# A minibinder against Litoribrevibacter flavodoxin

The starting design lays two helices and a C-terminal tail against its target, flavodoxin from Litoribrevibacter. All structures and effects here are predictions, with no binding measurements behind them.

Target sequence: MANITVVYGSVRGNAKTVAETATQLLNTLGHKAELVENPTAALLQSPEMDALLICTSTTGQGDIPQNLVGLYIDIQDKFPMMTNKKAGIIALGDSSYPNFCGAGEKFEELMYELQCGSVSRVTVDATETTQPMADAEPWLKEWATTL

Starting binder: MEEEEYFKKKEELDDLFEETRKARQAVLLSGKDPELFDKLIKKVKNTQIEILILQMANGDKYYPEQ

The binder's helices cover the target's Ile73, Gln76, Asp77, Phe79 and Glu113, and the first also reaches its Gln61 and Asp63. The tail lies among the target loops carrying Arg12, Thr58 and Tyr97. Every mutation is in the binder, and each variant is compared with the baseline, the best design so far.

## The tail and the first helix

What happens with Arg21Lys + Glu65Asp? Predicted binding is about the same, so the baseline stays. Lys21, on the first helix, keeps the salt bridge to the target's Glu113. In the tail, Asp65 still hydrogen-bonds to the backbone of the target's Arg12 but gives up the bond to Ser57, while the binder's Asp60 takes over the salt bridge to Arg12. Preserving both charges probably cushions the change.

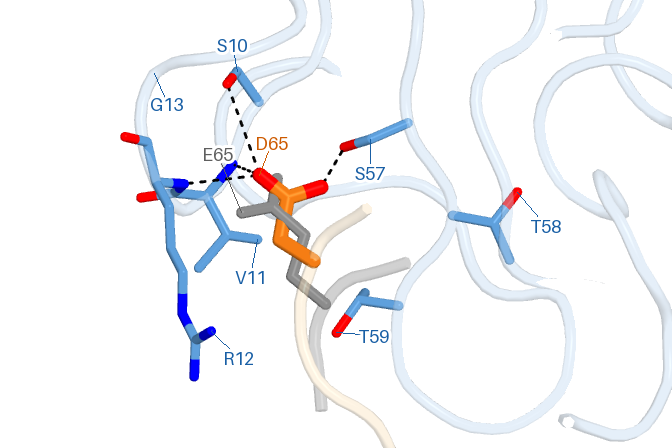
Glu65Asp near the target's Val11, Arg12 and Ser57, with the old side chain gray, the new one orange and target residues blue. Throughout, dashed lines are the polar contacts of just the one model drawn; the text follows the consensus of the predictions, so the two can differ.

How does Leu28Phe + Gln66Leu fare? It is expected to be a weaker binder and is set aside. Leu28 rests on the target's Phe79, whereas Phe28 finds no lasting contact. The binder's terminal Gln66 hydrogen-bonds to the target backbone at Thr58 and Gly60; leucine, with no polar side-chain group, moves over to Leu92, Val124 and Ala126. Either loss could be responsible.

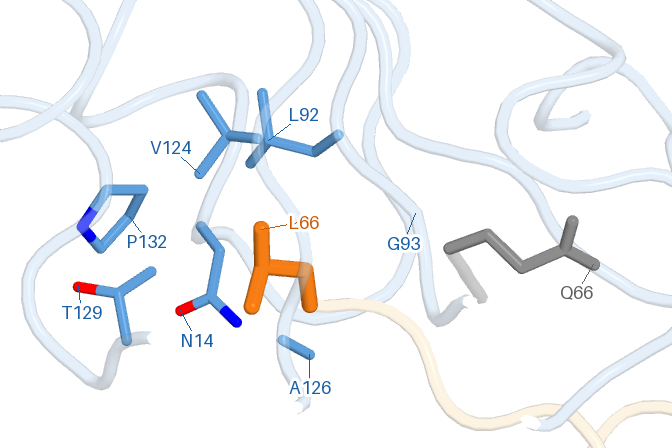
Gln66Leu near the target's Leu92, Val124 and Ala126, with the old binder laid onto the new pose.

What does Glu65Leu do alone? The expected result is a weaker binder, and it is not kept. Glutamate pairs with the target's Arg12 and hydrogen-bonds to Ser57 and the backbone of Val11 and Arg12. The variant cannot be placed reliably, but this loop likely favors an acidic group over plain hydrocarbon.

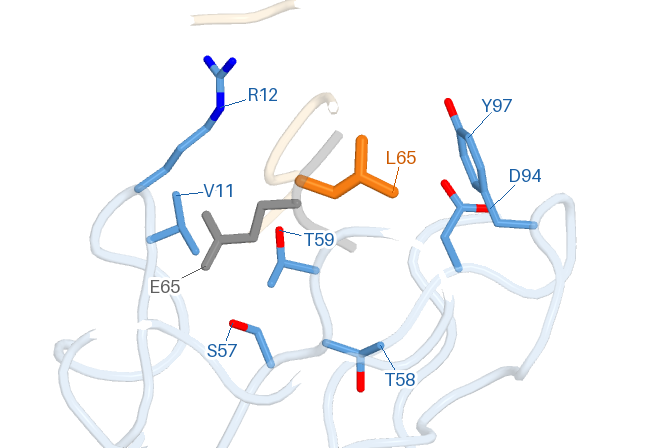
Glu65Leu beside the target's Val11, Arg12 and Ser57.

And Tyr6Glu + Phe7Val, early in the first helix? This variant is expected to bind much more weakly and is dropped. In the baseline, Tyr6 hydrogen-bonds to the target's Asp63 and Gln61 backbone, and Phe7 leans on Gln61. No dependable arrangement emerges for the variant. Losing both rings, or bringing an acid near Asp63, may be the cost.

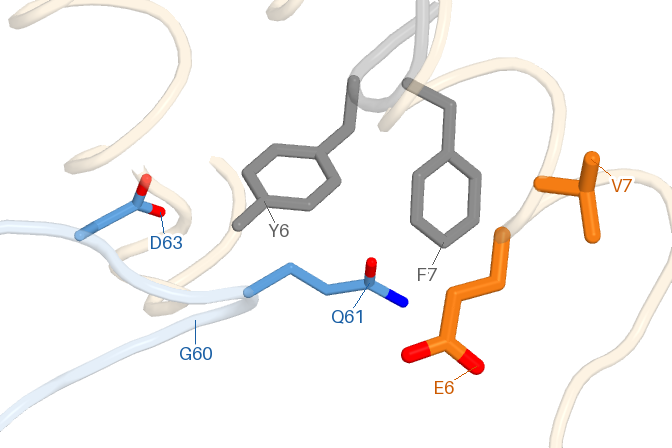
Tyr6Glu + Phe7Val laid onto the earlier pose, near the target's Gln61 and Asp63.

What comes of Tyr63Asn in the tail? It is expected to be a stronger binder and becomes the baseline. Tyrosine lies against the target's Gly60 and Gln61; asparagine hydrogen-bonds to Thr59 and the Gly60 backbone. A small polar side chain seems to suit this loop, even though the binder's Tyr6 loses its hydrogen bonds and Phe7 its packing.

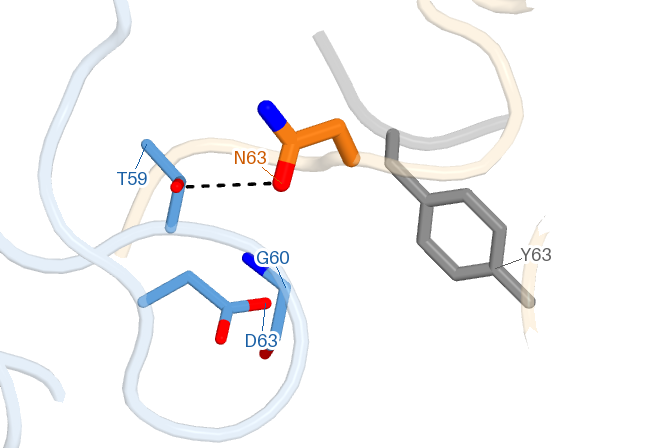
Tyr63Asn near the target's Thr59 and Gly60, with the old binder laid onto the new pose.

## Across the helical face

What follows from Arg24Phe + Gln48Ser? A much stronger binder is expected, and both mutations carry forward. On the first helix, Phe24 gives up arginine's hydrogen bonds to the target's Gln76 and salt bridge to Glu113, and packs against Phe79 and Glu113. On the second, Ser48 stays against the target's Ile73 and hydrogen-bonds to its Gln76 instead of its Gln66. Aromatic packing and a compact polar partner for Gln76 may both help, but their shares are unknown.

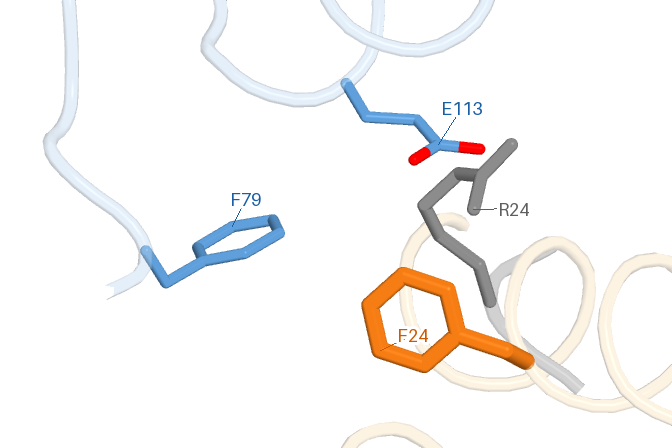
Arg24Phe beside the target's Phe79 and Glu113, with the old binder laid onto the new pose.

How does Phe24Arg + Leu52Phe compare? It is expected to be a much weaker binder, so the baseline holds. The binder shifts, and the restored Arg24 touches the target's Phe79 and Gln76 backbone without regaining its bridge to Glu113. On the second helix, Phe52 keeps leucine's contact with the target's Gln66 but loses Val69. This fits a preference for Phe24, though the bulkier Phe52 could also be responsible.

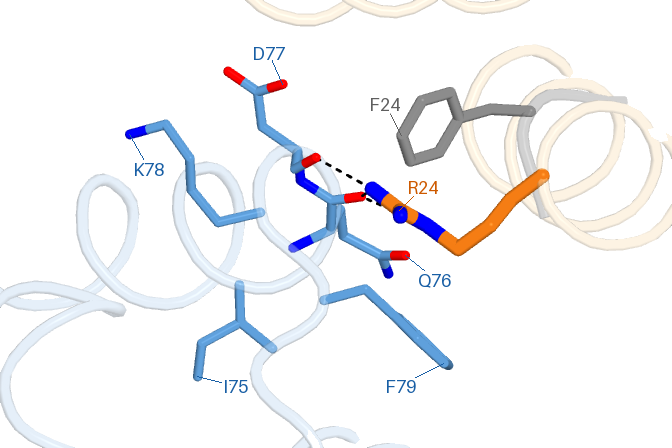
Phe24Arg near the target's Gln76 and Phe79, with the old binder laid onto the new pose.

What about Lys10Tyr + Tyr62Asp? Expected binding is far weaker, and neither mutation stays. In the baseline, Lys10 on the first helix forms a salt bridge with the target's Asp63, and the tail's Tyr62 bonds to Gln61 through its backbone. The variant's placement is uncertain. Removing a positive charge and adding a negative one plausibly suits this acidic area poorly.

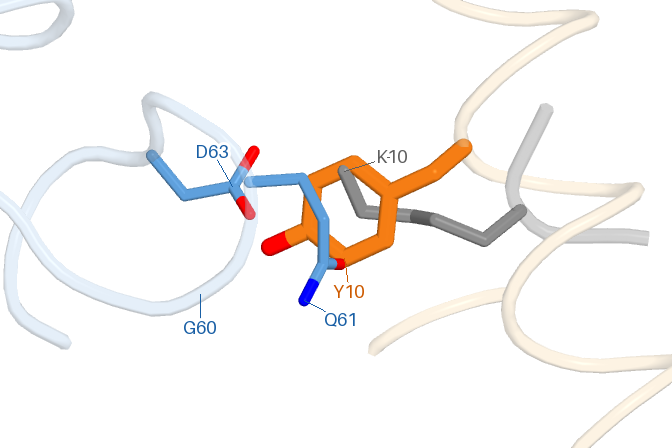
Lys10Tyr laid onto the earlier pose, near the target's Gln61 and Asp63.

Where does Leu28Gly + Ile49Gly lead? It gives what is expected to be a much weaker binder, and is discarded. The binder's Leu28 now rests on the target's Glu113, and its Ile49 on Ile73. The glycine version has no trustworthy docked structure. Glycine removes packing surface and tends to loosen helices, and here each helix receives one.

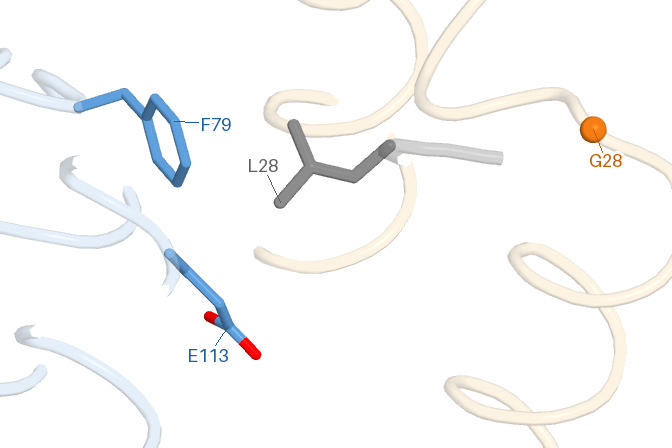
Leu28Gly laid onto the earlier pose, near the target's Phe79 and Glu113.

What is the effect of Lys45Ile on the second helix? Binding is expected to weaken sharply, so lysine remains. It stretches across the target's Ile73 and Gln76 and forms a salt bridge with Asp77. How the variant would sit is unclear, but a short, branched, uncharged side chain probably cannot supply both that reach and the charge pairing.

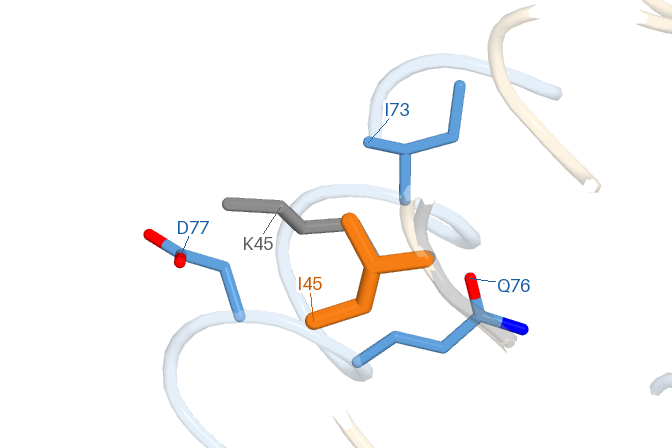
Lys45Ile laid onto the earlier pose, near the target's Ile73, Gln76 and Asp77.

## Around the target's loops and Phe79

How does Tyr6Leu turn out? It is expected to be a far weaker binder and is left behind. The binder's Tyr6 only grazes the target's Gln61 in this baseline, and the variant yields no reliable complex. The contacts do not explain so large an effect.

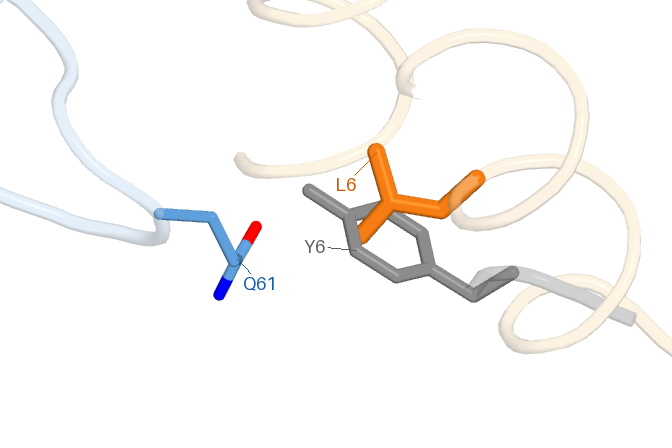
Tyr6Leu laid onto the earlier pose, near the target's Gln61.

What do Phe37Tyr + Gln66Glu bring? The prediction is a much weaker binder, and the baseline stands. Phe37, on the second helix, touches the target's Phe79. The binder's Gln66 now hydrogen-bonds to the target backbone at Thr58, Asp94, Pro98, Asn99 and Cys101. The variant's position is unresolved. Glutamate lacks glutamine's side-chain hydrogen-bond donor and would add charge near Asp94, although the new hydroxyl at position 37 may matter too.

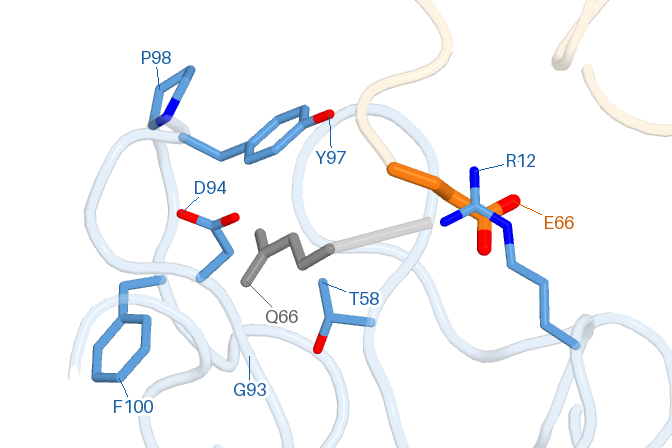
Gln66Glu laid onto the earlier pose, near the target's Thr58, Asp94 and Tyr97.

What happens with Lys10Leu alone? Much weaker binding is expected, and the mutation is not adopted. No convincing complex is found, and leucine cannot make lysine's salt bridge to the target's Asp63. Together with the earlier tyrosine variant, this suggests that the positive charge matters.

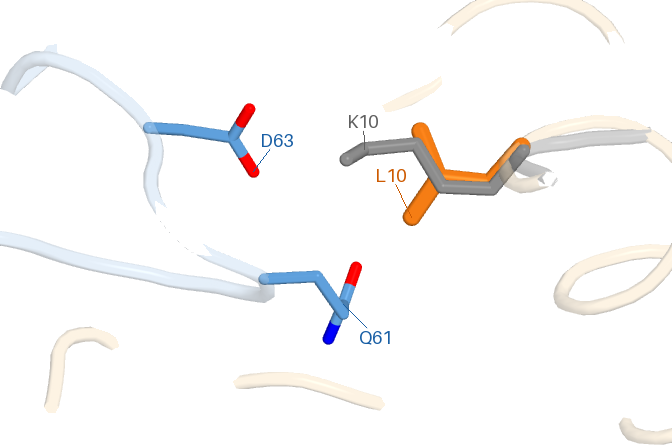
Lys10Leu laid onto the earlier pose, near the target's Gln61 and Asp63.

And Asp14His + Phe24Tyr, both on the first helix? This pair is expected to make a much weaker binder and is passed over. The binder's Asp14 sits near the like-charged Asp63 of the target, and its Phe24 against Phe79 and Glu113. The variant cannot be positioned with confidence. Any relief of repulsion may be outweighed by a poor fit for histidine or the tyrosine hydroxyl.

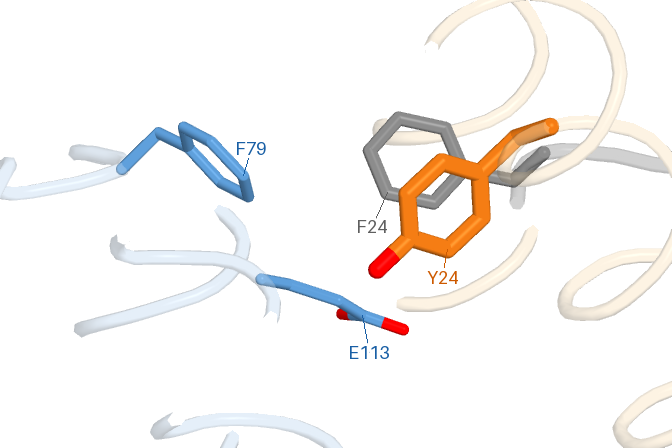
Phe24Tyr laid onto the earlier pose, near the target's Phe79 and Glu113.

What does the charge reversal Glu65Lys do? It is expected to weaken binding greatly, so glutamate stays. The variant's binding mode is uncertain, but lysine would bring positive charge to the spot where glutamate pairs with the target's Arg12 and bonds to Ser57. The aspartate, leucine and lysine variants all fit a preference for an acid.

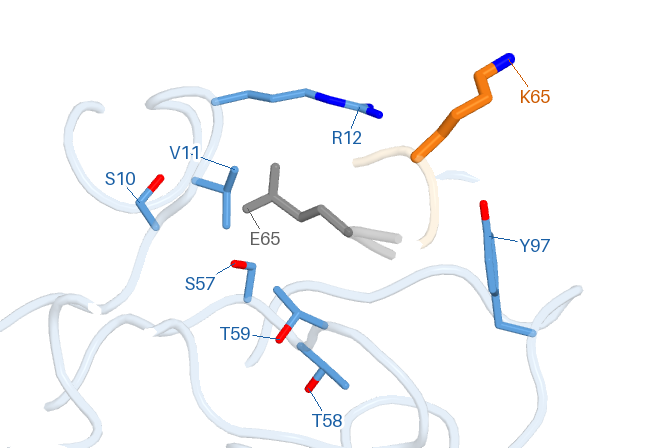
Glu65Lys laid onto the earlier pose, near the target's Val11, Arg12 and Ser57.

How does Ile41Arg + Ile49Val on the second helix fare? It is expected to be a stronger binder and becomes the baseline. Ile41 simply packs against the target's Gln76 and Phe79. Arginine keeps the Phe79 contact and adds a salt bridge to Asp77 and hydrogen bonds to the backbone of Gln76 and Asp77. Val49, like isoleucine, touches the target's Ile73. The new polar contacts are a plausible cause, though neither mutation is tested alone.

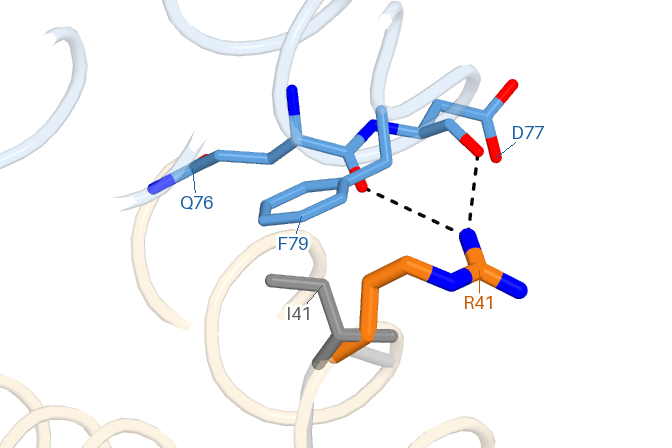
Ile41Arg beside the target's Gln76, Asp77 and Phe79.

## The whole interface

The best design carries Arg24Phe + Ile41Arg + Gln48Ser + Ile49Val + Tyr63Asn. It is expected to be a much stronger binder than the start, and its interface is modelled with confidence.

Final binder: MEEEEYFKKKEELDDLFEETRKAFQAVLLSGKDPELFDKLRKKVKNTSVEILILQMANGDKYNPEQ

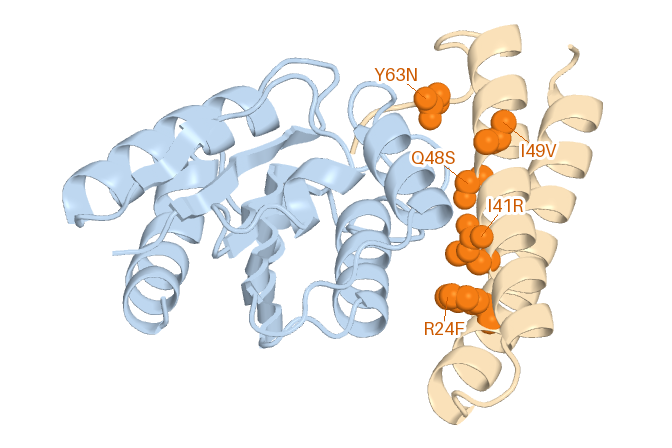
The final complex, with the target pale blue, the binder pale orange and side chains that differ from the start as orange spheres.

On the binder's helices, the predictions favor positive side chains facing the target's acids: Lys10 at Asp63, Lys45 and probably Arg41 at Asp77, and arginine or lysine at position 21 by Glu113. The best design covers the target's Phe79 with Phe24, Leu28 and Phe37, and its Ile73 with the compact Ser48 and Val49, although evidence for these comes from paired mutations.

In the binder's tail, they favor a small polar Asn63 by the target's Thr59 and Gly60, an acid at position 65 by Arg12, and probably a neutral Gln66 to bond with the loop backbone. They argue against hydrophobic replacements for the binder's Lys10, Lys45 or Glu65, positive charge at position 65, paired glycines in the helices, and replacing Tyr6, however little of the target it touches.